Client: The target is the bacterial hydrogenase maturation factor HypA.

Target sequence: MHEYSLMQRIVETILKNLEEGADFQGREVKEVILQIGALDIHSPESFRQAFEVLVQETALAHSVLKLNVIPGAIACPRCGYAGPCQEGVDVHDPLPCTECPQCGTIASITGGRGVDAVELVLED

Starting minibinder: GVYFIVHRVGGKTYINLFFAEESEAAPEFMEYLKRQFETARSVEQYLRVKERAPREYEEFKRSQ

Predicted structure:
């Protein structure tokens, strides 16, 4: 469910920008490359399935999805740890990656969430 | 906001969409990034611009 809603937002944004660009009308996108945070991915397969459903009968219908996953990261205000989250963070947790691996204090997420960038590749 | 940059090189068209939610540095950096892409004349140069952009953005934010 979370992956579907996020992918829907991404696909809608891509298609809106393509439709507004007259130079791309009728052209097929060959690749979609996503820079996505690890904290937003529970199942890469579910993410790919959402993409396949959402892109049917669009300029993206025959594109290949590539996922570049950005690892989760935190900064601990108590002990000064800055670095990756604990391994095995549960993305169904409403506050994933919030415990410092050194001291257990609630830490600030500094990376590994959201979608920062999308690259589309079209052949001329 | 959403920033998009279109670049044509090597017989392909590349469209980059960047999702910049907050930072007041983002608009100025995105204009710099557009200029960097405009100078890329090969796929290799394009990839170098793309690969260095995250580091350059972090350095730019620190300089603000």
């Amino acid at each position: 469910m979370h992956e579907y809603s996020l992918m829907q937002r991404i696909v809608e944004t891509i298609l809106k920008n393509l439709e507004e660009g007259a130079d791309f009308q009728g052209r097929e996108v060959k690749e979609v490359i996503l820079q996505i945070g690890a904290l937003d991915i529970h199942s890469p397969e579910s993410f790919r399935q959402a993409f396949e459903v959402l892109v049917q009968e669009t300029a993206l219908a025959h594109s290949v999805l590539k996922l570049n996953v950005i690892p989760g990261a935190i900064a601990c205000p108590r002990c000064g740890y800055a670095g990756p989250c604990q391994e095995g963070v549960d993305v169904h947790d409403p506050l994933p990656c919030t415990e410092c691996p050194q001291c257990g204090t609630i830490a600030s997420i500094t990376g590994g969430r959201g979608v920062d960038a999308v690259e589309l590749v079209l052949e001329d | 906001g959403v920033y998009f940059i279109v670049h044509r090189v090597g017989g392909k068209t590349y469209i980059n969409l960047f999702f910049a939610e907050e930072s007041e540095a983002a608009p100025e950096f995105m204009e710099y990034l557009k200029r960097q892409f405009e100078t890329a004349r090969s796929v290799e140069q394009y990839l170098r611009v793309k690969e260095r952009a995250p580091r350059e953005y972090e350095e730019f934010k620190r300089s603000q």

Consultant: All structures and binding changes here are computed predictions, with no measurement to confirm them.

Client: What does K12F do, in the binder's second strand?

Consultant: It is predicted to impair binding. Lysine lies against the target's V121 and E123, and so does phenylalanine, so the contacts don't explain the drop. Losing a positive charge near E123 may matter. The parent sequence stays.

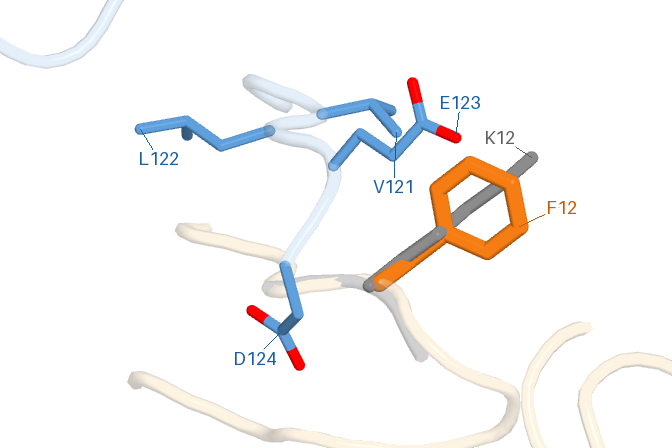
K12F beside target V121 and E123, with the old side chain gray, the new one orange and target residues blue. Each close-up shows one of several predicted models, with close polar atoms joined by dashes; the text follows the consensus of the predictions, so the two can differ.

Client: And Y57L, in the binder's second helix?

Consultant: This mutation is also predicted to impair binding and is set aside. Tyrosine has no stable target contact, and leucine only grazes target D116. Binder K61 gains a salt bridge to D116 while binder K12 loses touch with target E123, a trade that offers no clear explanation.

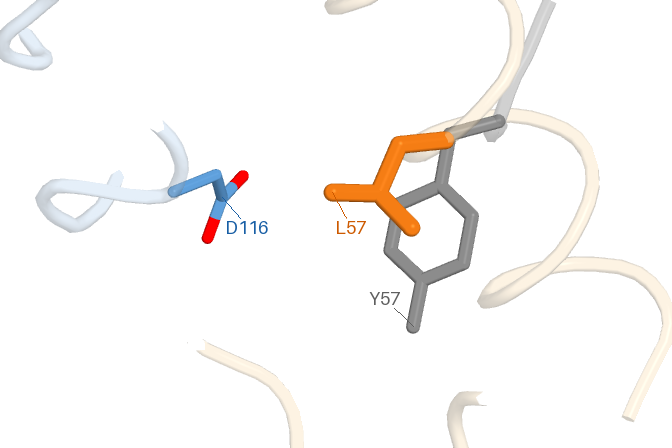
Y57L near target D116, with the old binder overlaid on the new pose.

Client: What about I15L, in the second strand?

Consultant: It is predicted to impair binding sharply. Isoleucine nestles among the target's F24, L120 and L122, and its backbone hydrogen-bonds to L120. The mutant has no reliable placement. Both side chains are hydrophobic, so isoleucine's shape or its preference for strands probably matters.

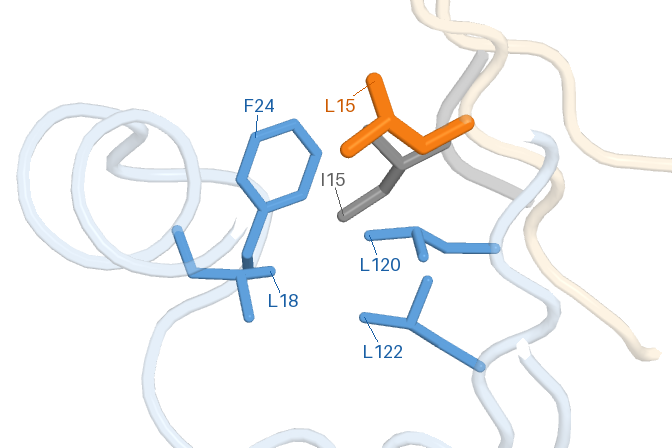
I15L among target L18, F24, L120 and L122.

Client: How does F19T fare, further along that strand?

Consultant: Threonine is predicted to impair binding severely. Phenylalanine covers the target's T13 and V115 through V118, with a backbone hydrogen bond to D116. The mutant's pose is uncertain, and a small polar side chain presumably cannot replace that broad nonpolar surface.

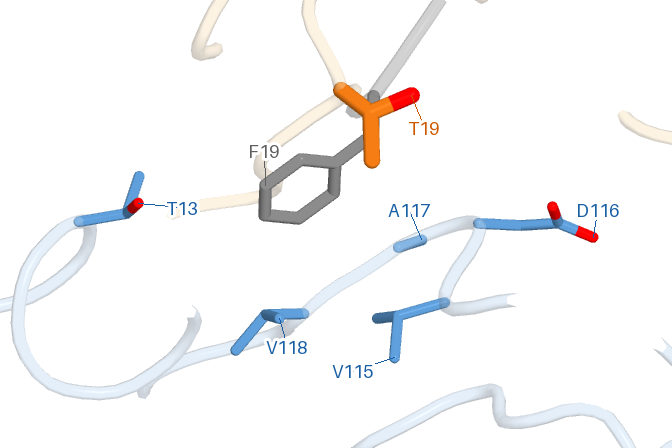
F19T overlaid on the earlier pose, near target T13 and V115 through V118.

Client: What happens with E58R, in the second helix?

Consultant: It is predicted to improve binding and joins the parent sequence. Glutamate makes no lasting contact, whereas arginine reaches the target's I70 and D116. Binder P54 now meets target Q35 and A117, and binder K61 forms a salt bridge with D116, though binder K12 loosens from target V121. A positive side chain likely suits the surroundings of acidic D116 better than a negative one.

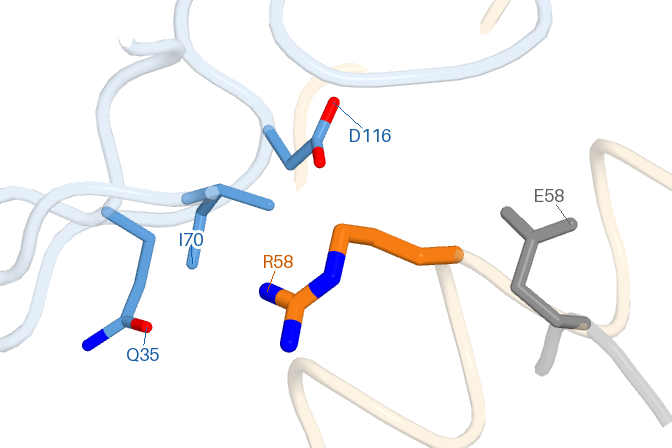
E58R with target Q35, I70 and D116, the old binder overlaid on the new pose.

Client: And K50N, in the same helix?

Consultant: That is predicted to impair binding greatly. Lysine rests against target E119 and forms a salt bridge with it, while the mutant lacks a dependable pose. Asparagine is shorter and neutral, so losing the charge pair is a plausible cause.

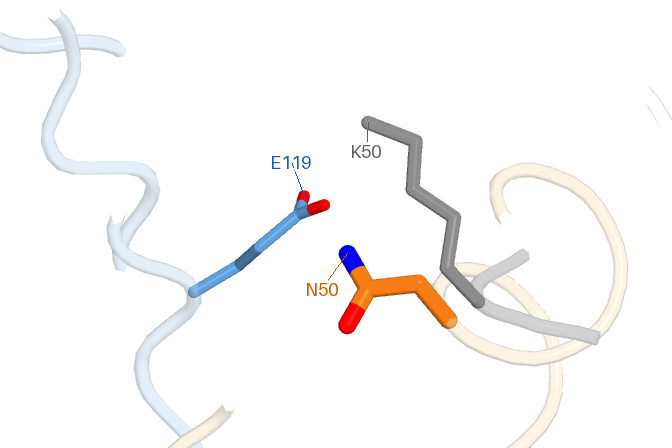
K50N overlaid on the earlier pose, beside target E119.

Client: Suppose the binder's second strand takes K12R, T13Y, Y14K and F19S together?

Consultant: The set is predicted to impair binding heavily. In the parent sequence, K12 skims target V121 through D124, binder T13 hydrogen-bonds to target L122 and D124, Y14 touches target V121, and F19 covers its patch. The mutant cannot be placed reliably. Losing the F19 ring is a reasonable suspect, but no mutation is isolated.

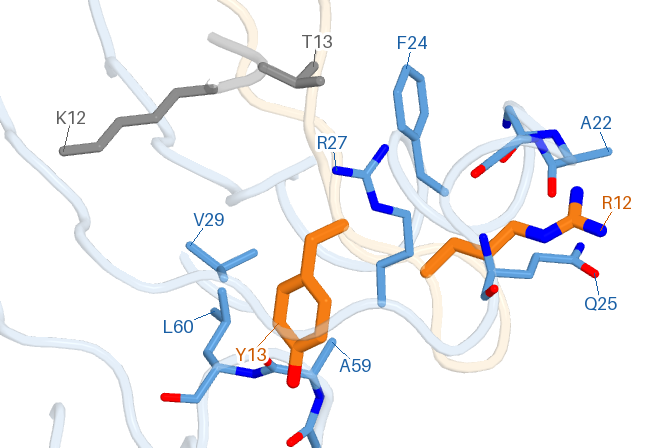
Binder T13Y and K12R overlaid on the earlier pose, with target residues including D23, F24 and R27.

Client: What does F19Y do on its own?

Consultant: It is predicted to impair binding strongly. Phenylalanine's contacts around target T13 and V118 give way to an uncertain pose. Tyrosine adds only a hydroxyl, which suggests this site has little room for extra length or polarity.

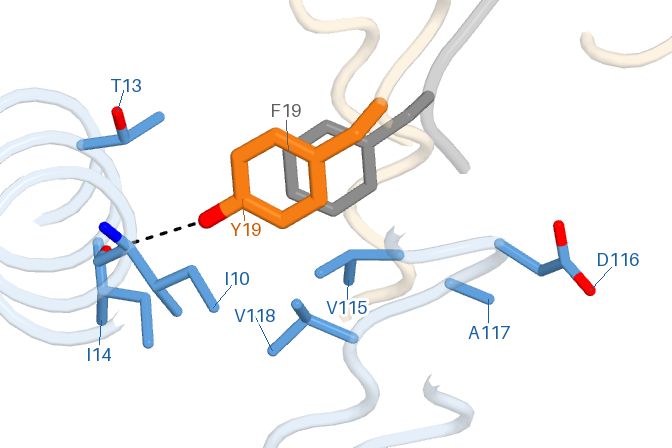
F19Y among target I10, T13, I14 and V115 through V118.

Client: How about K12F, now that the parent sequence carries R58?

Consultant: Here it is predicted to improve binding, and it is carried forward. Lysine in this background only brushes target V121 through D124, whereas phenylalanine settles against V121 and E123. Earlier it displaced a lysine already making those contacts, which may explain the opposite outcome.

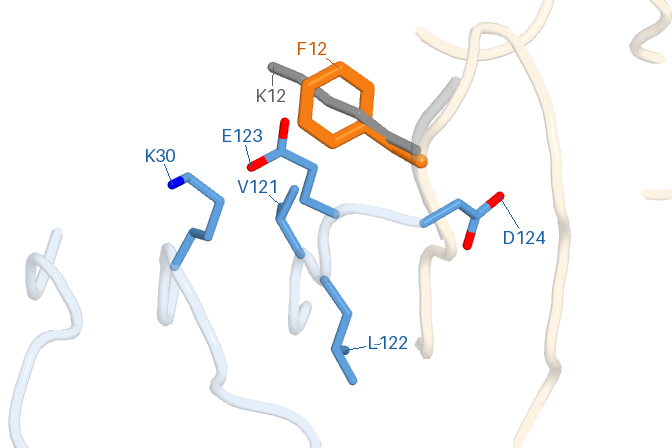
K12F beside target K30 and V121 through D124.

Client: What about I15E, N16S and F19M in the second strand, with R58F in the second helix?

Consultant: Together they are predicted to impair binding drastically, leaving no trustworthy pose. In the parent sequence, I15 and F19 occupy their largely nonpolar patches, N16 touches target E119, and R58 meets target I70 and D116. Burying a charge at position 15 is probably costly, though the effects cannot be separated.

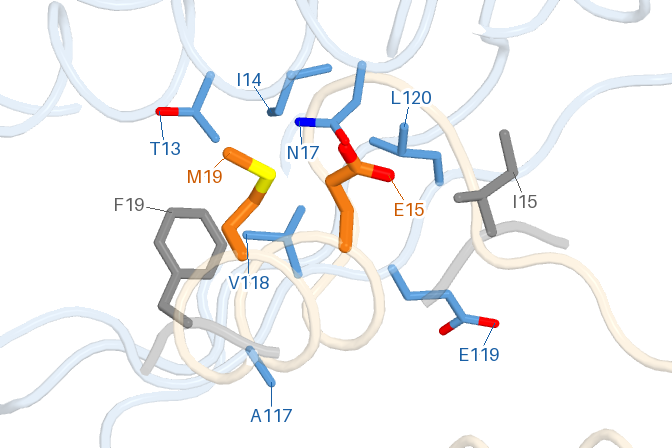
I15E and F19M overlaid on the earlier pose, with target residues including T13, V118 and L120.

Client: And V6K in the first strand, with N16T, L17K and F18W in the second?

Consultant: This combination is predicted to impair binding severely. Beforehand, binder V6 touches target F24, N16 meets target E119, L17 lies against target I14, N17 and V118, and F18 contacts target A117. Afterward, the placement is unclear. Lysines may be poorly tolerated at these hydrophobic contacts, but any of the mutations could contribute.

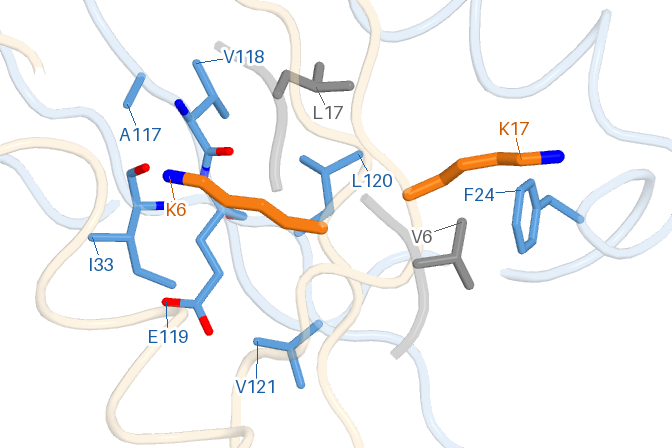
L17K and V6K overlaid on the earlier pose, with target residues including F24, V118 and L120.

Client: What does Y57L do with F12 and R58 in the binder?

Consultant: It is predicted to leave binding about the same, so the parent sequence keeps tyrosine. Either residue rests against target D116. Binder F19 gains contact with target A117 and binder R58 forms a salt bridge with D116, without an evident net benefit.

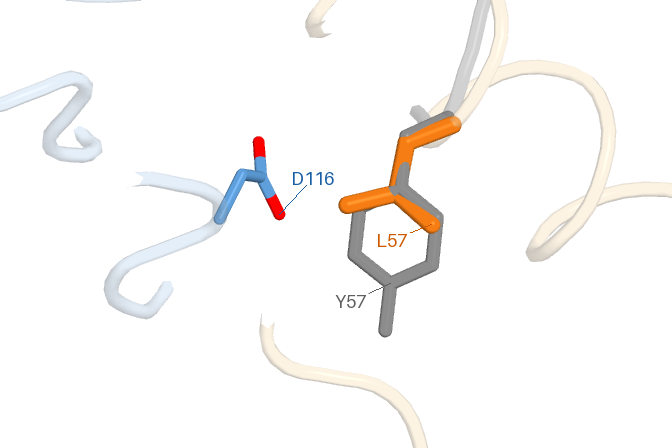
Y57L beside target D116.

Client: What if F19G accompanies Y46N, Y57H and R62N, which are in the second helix?

Consultant: They are predicted to impair binding greatly, and no convincing pose emerges. Glycine removes the F19 side chain entirely. The others alter Y46, which hydrogen-bonds to target E119, and Y57 and R62, which touch target D116 and T110 respectively. The loss fits the sensitivity of position 19 without proving it responsible.

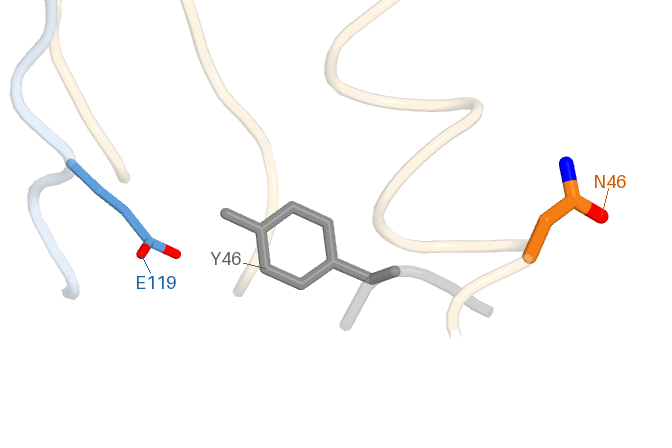
Y46N overlaid on the earlier pose, beside target E119.

Client: How does R58L compare with the parent sequence?

Consultant: Leucine is predicted to impair binding sharply. Arginine's contacts with target I70 and D116 disappear without replacement, and binder P54 loses target A117. Like glutamate, leucine finds no stable partner here, suggesting that reach and positive charge both help.

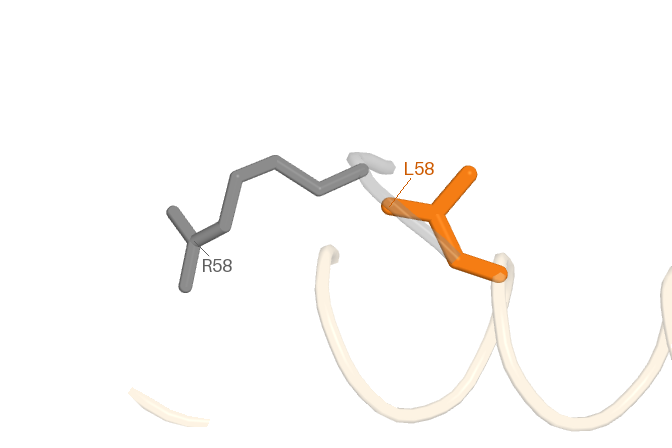
R58L with the old binder overlaid on the new pose and no target residue close enough to draw.

Client: And K50T?

Consultant: It is predicted to impair binding by a wide margin. Threonine cannot reproduce lysine's salt bridge to target E119, and the mutant's pose is unresolved. As with asparagine, a short neutral side chain seems inadequate.

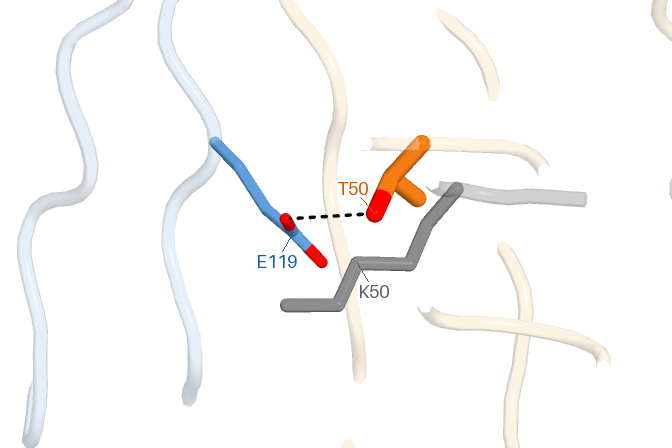
K50T beside target E119.

Client: What about F4Q in the first strand, E28L in the first helix, and P54L and Y57L in the second helix?

Consultant: This set is predicted to improve binding, and the mutant becomes the parent sequence. Binder position 4 grazes target N17 before and after, adding a light touch on target F24, while position 28 has no stable contact either way. L54 keeps target Q35 but loses A117, and L57 stays against target D116.

Elsewhere, binder V2 gains target T13 and F19 gains target A117, while L17 loses its side-chain contact with target V118 and R58 leaves target I70 and D116. Replacing proline may steady the helix, but no single mutation can take the credit.

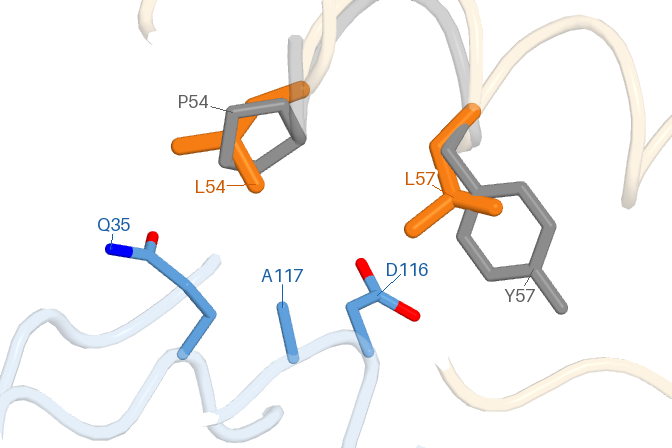
P54L and Y57L with target Q35, D116 and A117.

Client: Which design comes out best overall?

Consultant: That mutant, which carries F4Q, K12F, E28L, P54L, Y57L and E58R. Together they are predicted to improve binding greatly over the start, with a confidently modelled interface.

Final sequence: GVYQIVHRVGGFTYINLFFAEESEAAPLFMEYLKRQFETARSVEQYLRVKERALRELREFKRSQ

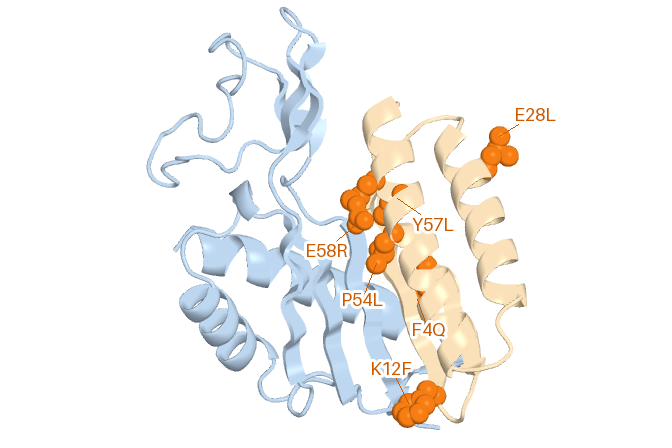
The final complex, with the target pale blue, the binder pale orange and side chains that differ from the start as orange spheres.

Client: So what does this target want from a binder?

Consultant: The predictions favor a strand whose backbone pairs with the target's D116 to D124 stretch and presents well-fitted hydrophobic side chains. On the binder, that means isoleucine at 15 and phenylalanine at 19, supported by V6, L17 and F18. Polar contacts complete the interface: binder K50 and Y46 engage target E119, while binder R8 and K61 pair with target D23 and D116 respectively.

Arginine is favored at binder position 58, although its contacts do not persist in the final model, and F12 is favored only once R58 is present. The predictions argue against short neutral residues at 50, glutamate or leucine at 58, and even the close substitutes I15L and F19Y. Charges at the hydrophobic strand positions also look unfavorable, though that evidence comes only from combined mutations.